Side-chain replacements in a minibinder against an Acidovorax GPW/gp25 family protein

A tryptophan on a helix marked the binding site of the target, a GPW/gp25 family protein from an unclassified Acidovorax. It shared that helix with both nonpolar and charged side chains, which a 78-residue minibinder met with its strands and loops.

Target sequence: MDAIHTITASDWQLAIGQPGKALTGLADIAQCFRVILTTPKGSDPLRPDFGSDVWQYVDWPIAQALPHLVRECWDAITLWEPRVTLESIKPRQGDEPHQVVVAIAWRVAGQGATQNAEVAL

Starting binder sequence: SPKLYFLVRVRGKSYIAAYDLEEERLEFIPGPGESSEELEEAIEEFNELELSPEEVVDFLREEKGYEVKKLEDYEGFN

A model of the two together, with the target as the first chain:
């Protein structure tokens, strides 16, 4: 039984020279991006600042909304997911006519490998 | 009108600035209820110096001390 030595997703290769199963941790972080970006601020009464304000732009012309959507995503992830350093957030049109998908390039803080995730807004 | 977009952090708060390639001017792009007199003054100074779009990041970062990131082009929305 090696339950004591199971590295949680939040423990991202912290022990030098002892690689763990960090890949499940990367998927958990990507899911956190999705939760952060799709949760409207104020919808959690125990954490009224949690989430993002991307919803403010739902009725804006898309060309005008895009830079602000990137800013909202950047700020929300930076505030609520401190384990990462963001490299880029690139919006694109999703499969539906008015759907925006953000492609997020990021690294675990202090590590060199770039990771990518997509979140549909 | 094609624009280059920049994320600019001023006193801990994030803003959007854009360089309009046709008008050849940097501009403040406010979100709902946003204003920054400091950023607008910096933008005015940039424009008075008639700097090129390639100089936006260096001007804001080195002359004004802001954190600045040029945003990537938006695919599929042209």
């Amino acid at each position: 039984m090696d339950a004591i030595h199971t590295i949680t997703a939040s423990d991202w290769q912290l022990a030098i020279g002892q690689p763990g199963k960090a890949l499940t941790g990367l998927a958990d972080i990507a899911q956190c991006f999705r939760v952060i970006l799709t949760t409207p601020k104020g919808s959690d009464p125990l954490r009224p600042d949690f989430g993002s304000d991307v919803w403010q732009y739902v009725d804006w012309p898309i060309a005008q909304a895009l830079p602000h959507l990137v800013r909202e995503c950047w700020d929300a992830i930076t505030l609520w997911e401190p384990r990462v350093t963001l490299e880029s957030i690139k919006p694109r049109q999703g499969d539906e006519p008015h759907q925006v998908v953000v492609a997020i390039a990021w690294r675990v803080a202090g590590q060199g490998a770039t990771q990518n995730a997509e979140v549909a807004l | 009108s094609p624009k280059l977009y920049f994320l600019v952090r001023v006193r801990g708060k994030s803003y959007i600035a854009a360089y309009d390639l046709e008008e050849e001017r940097l501009e403040f792009i406010p979100g709902p209820g946003e204003s920054s007199e400091e950023l607008e003054e910096a933008i005015e100074e940039f424009n008075e110096l008639e700097l090129s779009p390639e100089e936006v990041v260096d001007f804001l970062r080195e002359e004004k001390g802001y954190e600045v990131k040029k945003l990537e082009d938006y695919e599929g929305f042209n």

The tryptophan was target W74. Below, target residues are always labelled as such, and all others belong to the binder. Every structure and outcome was computed, and none was confirmed by experiment. Each step was made on, and compared with, the best design so far, called the reference.

1. K69Y+F77L changed K69 in strand 4, which lay against target W74 and hydrogen-bonded to the backbone of target E87, and loop residue F77, which touched target I62, L66, P91, R92 and Q93. The pair ranked worse. Y69 kept only target W74 and L77 only target L66, so either loss could have been responsible.

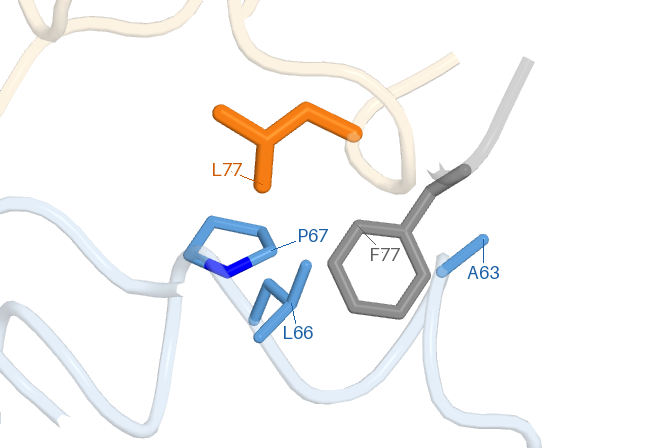
F77L near target A63, L66 and P67, with the old binder laid onto the new pose (old side chain gray, new orange, target residues blue). Here and below, any dashes link polar atoms that lie close in one sampled model; the text counts only contacts that most of the models share.

2. L7I+P30A altered L7 in strand 1, resting on target R71 and W74, and loop residue P30, whose backbone hydrogen-bonded to target H68. The variant came out behind in the prediction. I7 kept both partners, but A30 only grazed target H68, K69 lost its hydrogen bond and Y74 left target L66, suggesting a looser overall fit.

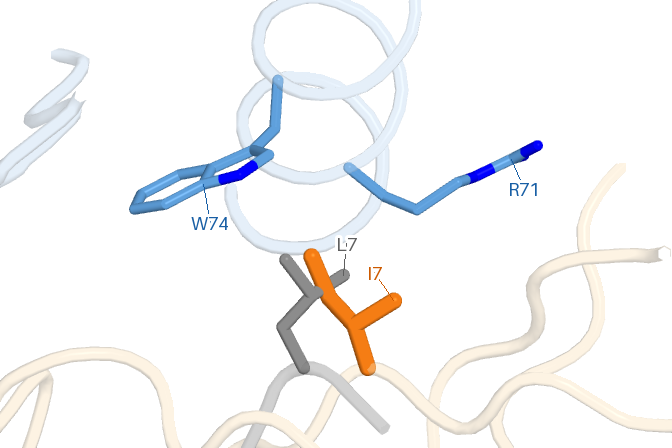
L7I beside target R71 and W74.

3. Y5I+P30A combined the same loop replacement with one at Y5, which met target P67 from strand 1. It ranked far worse. I5 made no lasting contact and the binder shifted, with F77 trading target I62, R92 and Q93 for target P67. The tyrosine may have helped to orient the binder.

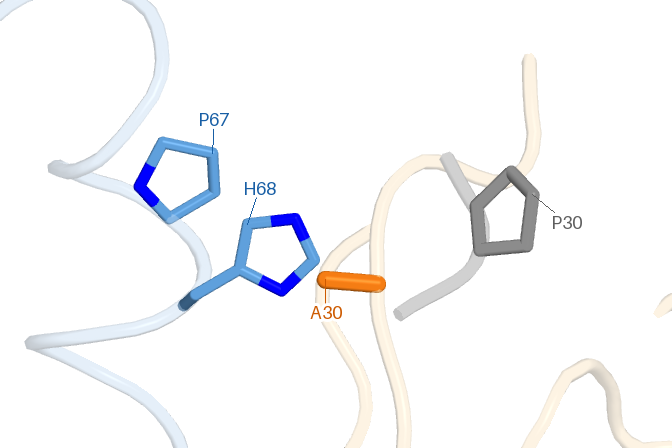
P30A near target P67 and H68.

4. F77E put an acid in place of the ring lying among target I62, L66 and P91 to Q93. It was predicted to impair binding. E77 found no stable partner, probably because a carboxylate is costly to bury against nonpolar groups.

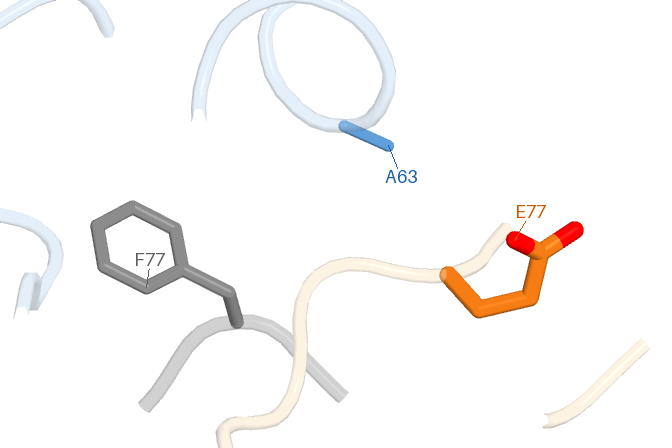
F77E near target A63, with the old binder superimposed on the new pose.

5. I16Q replaced a strand 2 residue seated against target P67, H68 and R71. The design fell far behind in the prediction. The binder could no longer be placed reliably, suggesting that it depended on nonpolar packing here that an amide could not supply.

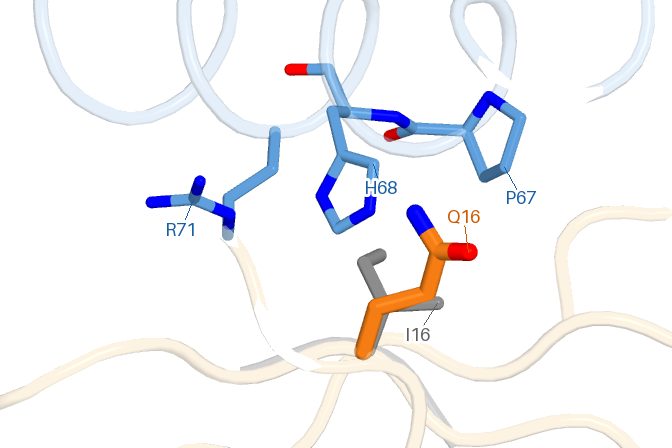
I16Q laid onto the earlier design's pose, with target P67, H68 and R71.

6. Y5Q+L71F exchanged the tyrosine on target P67 and a loop leucine on target V70. The result ranked far worse. No dependable arrangement of the complex emerged, and either the missing ring at position 5 or the added bulk at 71 could have been the cause.

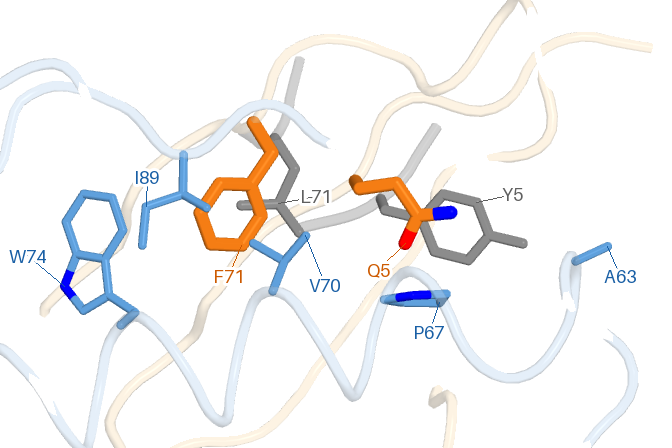
L71F and Y5Q with target A63, P67, V70, W74 and I89.

7. L71Q+D73V changed the leucine on target V70 and a loop aspartate that brushed target K90. The pair was predicted to impair binding. Q71 touched target P67 and V70 and hydrogen-bonded to that proline's backbone, while P30 lost its bond to target H68. The new bond may not have repaid the cost of burying an amide.

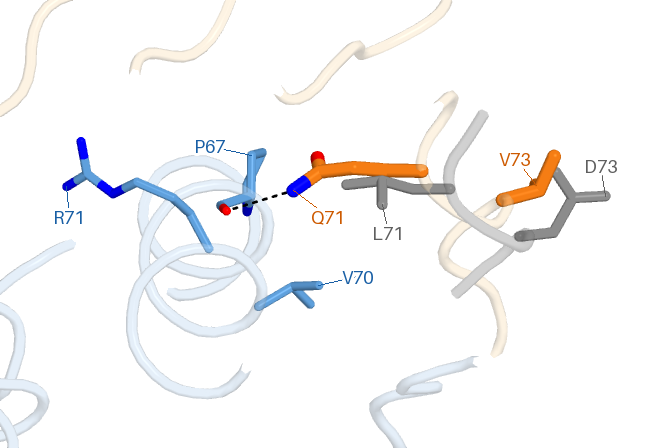
L71Q and D73V with target P67, V70 and R71.

8. Y15N replaced a strand 2 tyrosine that scarcely reached target R71. It ranked worse. N15 was equally marginal, but the bond from P30 to target H68 disappeared. The effect was perhaps indirect, since asparagine generally suits strands less well.

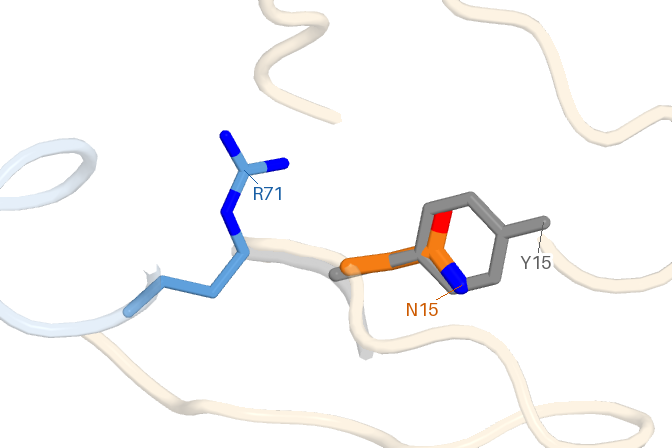
Y15N near target R71.

9. A17V+K69L changed A17, a strand 2 residue without regular target contact, and the lysine touching target W74 and E87. The variant came out ahead in the prediction and became the reference. L69 stayed on target W74, although the hydrogen bonds to target E87 and H68 were lost. Leucine may have suited the indole better, or valine may have steadied the strand.

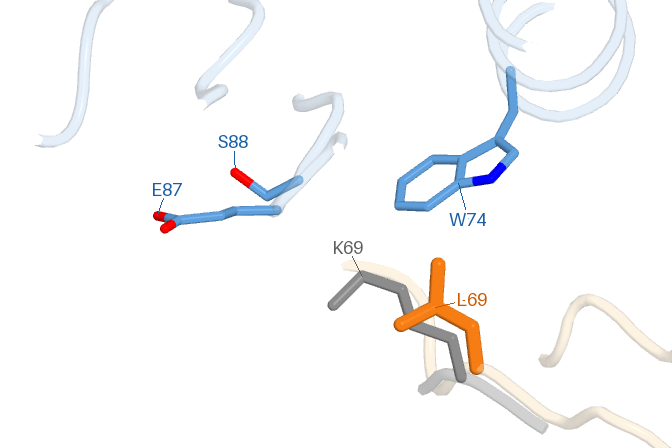
K69L with target W74, E87 and S88.

10. Y5V+P32M altered the tyrosine on target P67 and a loop proline against target Y57 and W60. It ranked far worse. M32 added target Q56 and a backbone hydrogen bond to target Y57, but V5 hardly reached target P67, and Y74 and F77 both lost contacts. These losses apparently outweighed any local gain.

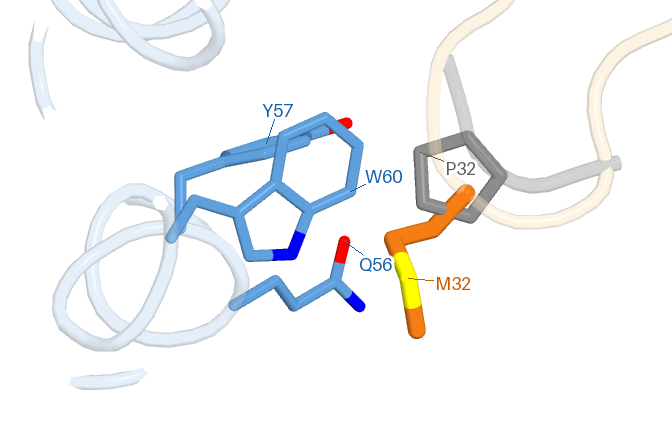
P32M with target Q56, Y57 and W60.

11. L7M replaced the leucine lying on target R71 and W74. It was predicted to improve binding and was carried forward. M7 had the same partners, so the contacts gave no explanation, though a flexible, unbranched chain may have fitted them more closely.

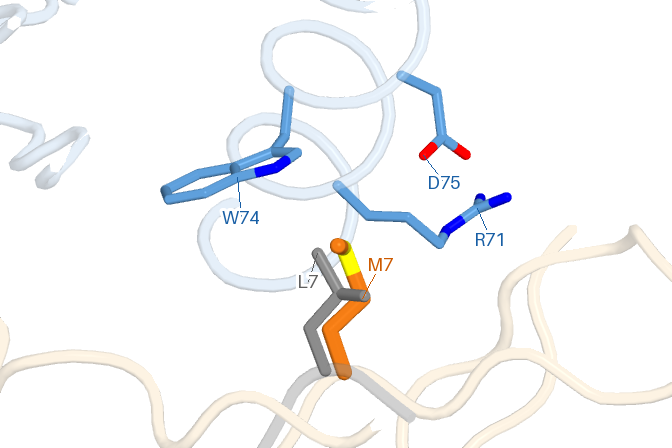
L7M with target R71, W74 and D75.

12. M7F+L69E changed both residues on target W74, of which M7 also touched target R71. The design came out far behind in the prediction. F7 retained only target R71, E69 made no persistent contact, and L71 left target V70. Uncovering the tryptophan was the likely cost, whether through the rigid ring, the charge or both.

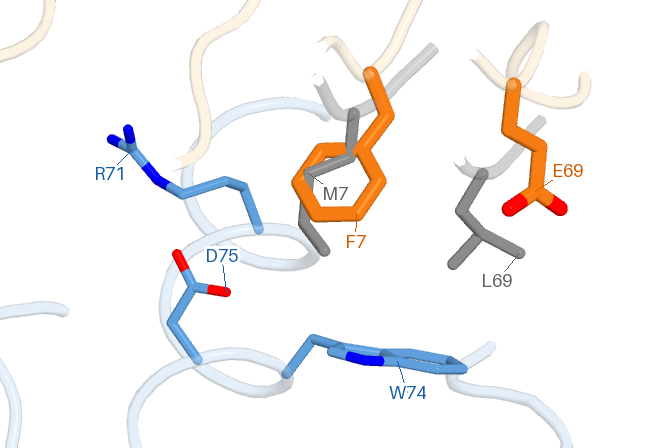
M7F and L69E with target R71, W74 and D75.

13. E34A removed a loop carboxylate that formed a salt bridge with target R71. It ranked worse. A34 had no regular partner, and although P30 regained its bond to target H68, losing a negative charge near the arginine probably mattered more.

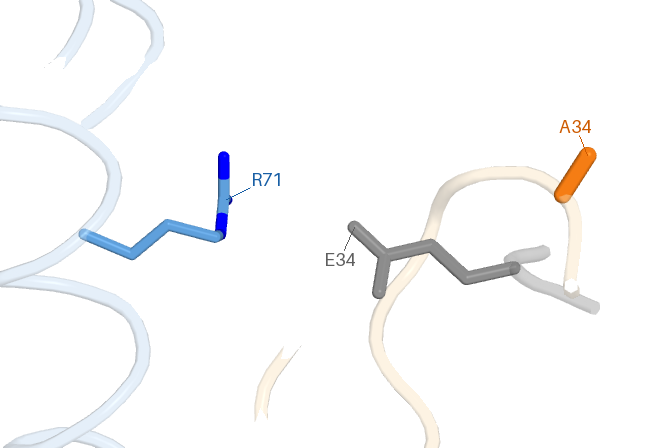
E34A near target R71.

14. Y5M+I29T changed the tyrosine on target P67 and a loop residue at the edge of target H68. The pair was predicted to impair binding. M5 still met target P67, and T29 gained a backbone hydrogen bond to target H68, so the contacts left the result unexplained. A flat ring may simply have covered the proline better.

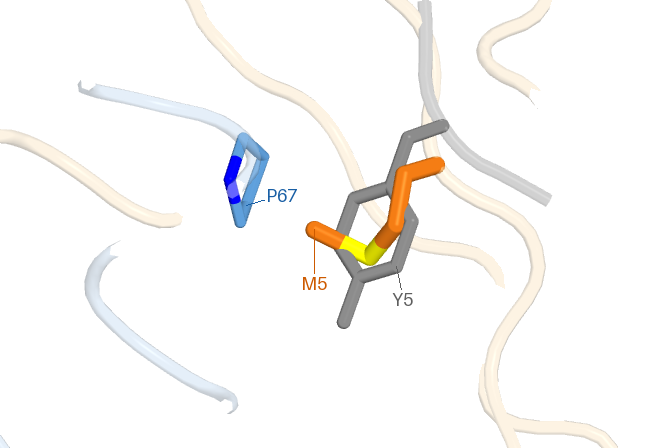
Y5M beside target P67.

15. I29L moved a methyl branch on the residue that skimmed target H68. It ranked better and became the reference. L29 touched the histidine just as lightly, so the contacts did not account for the gain, which may have come from the loop's own conformation.

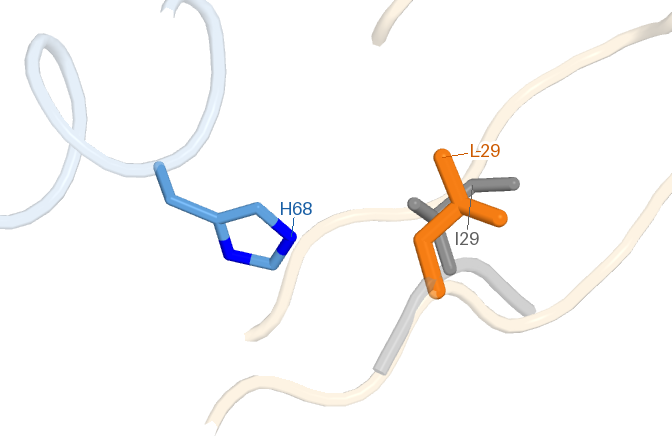
I29L near target H68.

16. E34D+Y74V shortened the acid paired with target R71 and the loop tyrosine then lying on target L66, P67, V70 and P91. The variant came out ahead in the prediction, and both replacements were kept. V74 held the same partners, whereas D34 kept its charge but lost the salt bridge. Valine may have fitted the nonpolar patch more neatly, but neither replacement was tested alone.

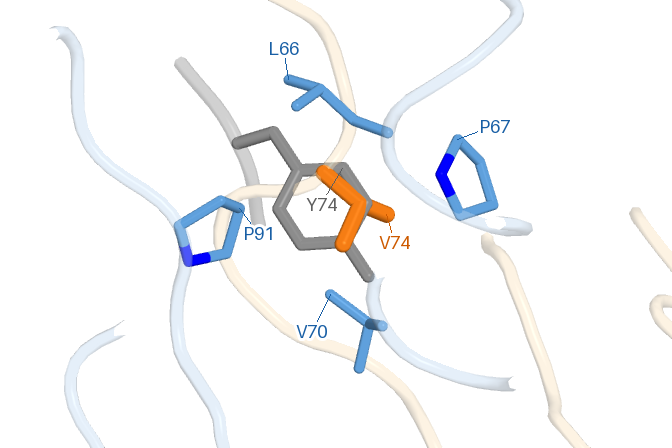
Y74V with target L66, P67, V70 and P91.

17. P30I+D73E changed two peripheral loop residues, P30 near target W60 and H68, and D73 near target L66, K90 and P91. It ranked far worse. I30 remained peripheral, E73 had no steady partner, and L71 lost a contact with target P67. Such modest changes explained little, though proline's rigidity may have shaped its loop.

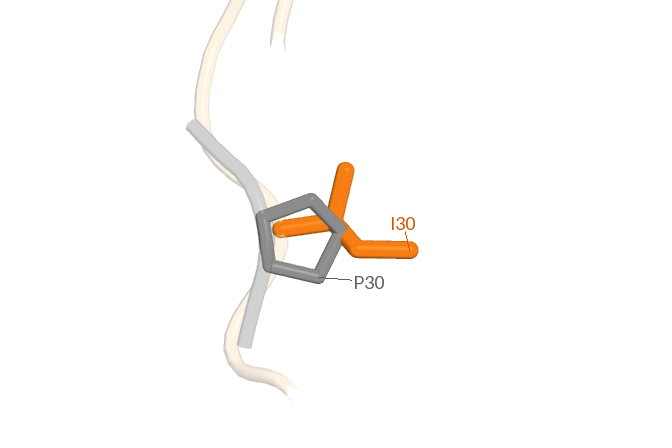
P30I, with no target residue close enough to be drawn.

18. V74I enlarged the side chain on target L66, P67, V70 and P91. It ranked about level with the reference, which kept valine. I74 lost target V70 while D73 gained a salt bridge to target K90, changes that may have offset each other.

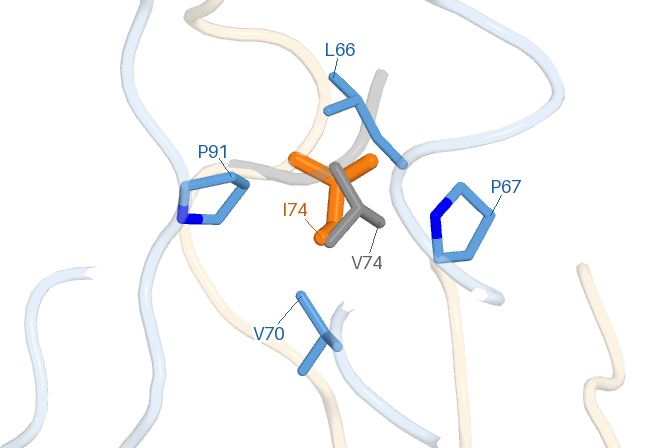
V74I with target L66, P67, V70 and P91.

19. I16L+D73R reshaped the residue on target P67, H68 and R71 and reversed the charge beside target K90. It came out behind in the prediction. L16 lost target R71, L71 and V74 shed some packing, and R73 lay against the like-charged target K90. Both poorer fit and repulsion were plausible causes.

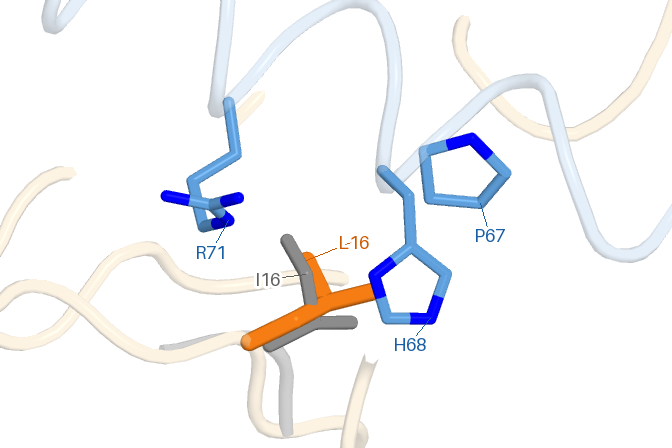
I16L with target P67, H68 and R71.

The best design was the reference from step 16, carrying L7M+A17V+I29L+E34D+K69L+Y74V. It ranked far better than the starting binder, and its interface was predicted with confidence.

Final binder sequence: SPKLYFMVRVRGKSYIVAYDLEEERLEFLPGPGDSSEELEEAIEEFNELELSPEEVVDFLREEKGYEVLKLEDVEGFN

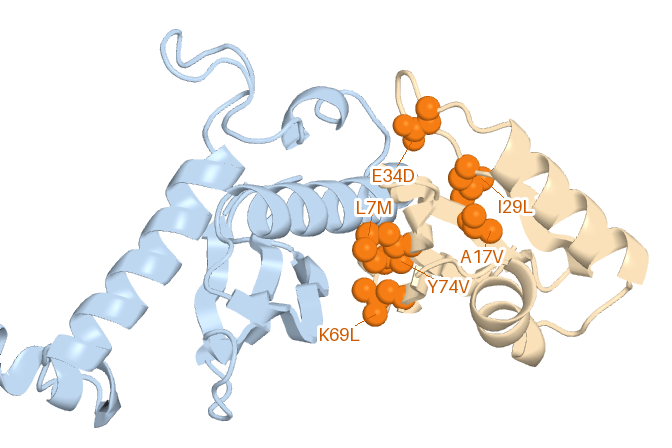
The final complex, with the target pale blue, the binder pale orange and the side chains that differ from the start as orange spheres.

For this target, the predictions favored mostly nonpolar cover along the helix from target L66 to W74. That meant isoleucine at binder position 16 against target P67, H68 and R71, tyrosine at 5 on target P67, and methionine at 7 and leucine at 69 on target W74. In the loops, they favored leucine at 71 on target V70, valine or isoleucine at 74, and phenylalanine at 77 between target I62, L66 and the strand bearing target P91. S14 kept a hydrogen bond to target D75, and P32 covered target Y57 and W60. An acid at 34 appeared useful, although the best design lacked its salt bridge.

The predictions disfavored glutamine at 16, glutamate at 77, asparagine at 15 and alanine at 34. Paired replacements gave less direct warnings against losing Y5 or P30, putting a bulky ring and an acid beside target W74, and placing a positive charge by target K90. New hydrogen bonds did not rescue designs that had given up nonpolar packing.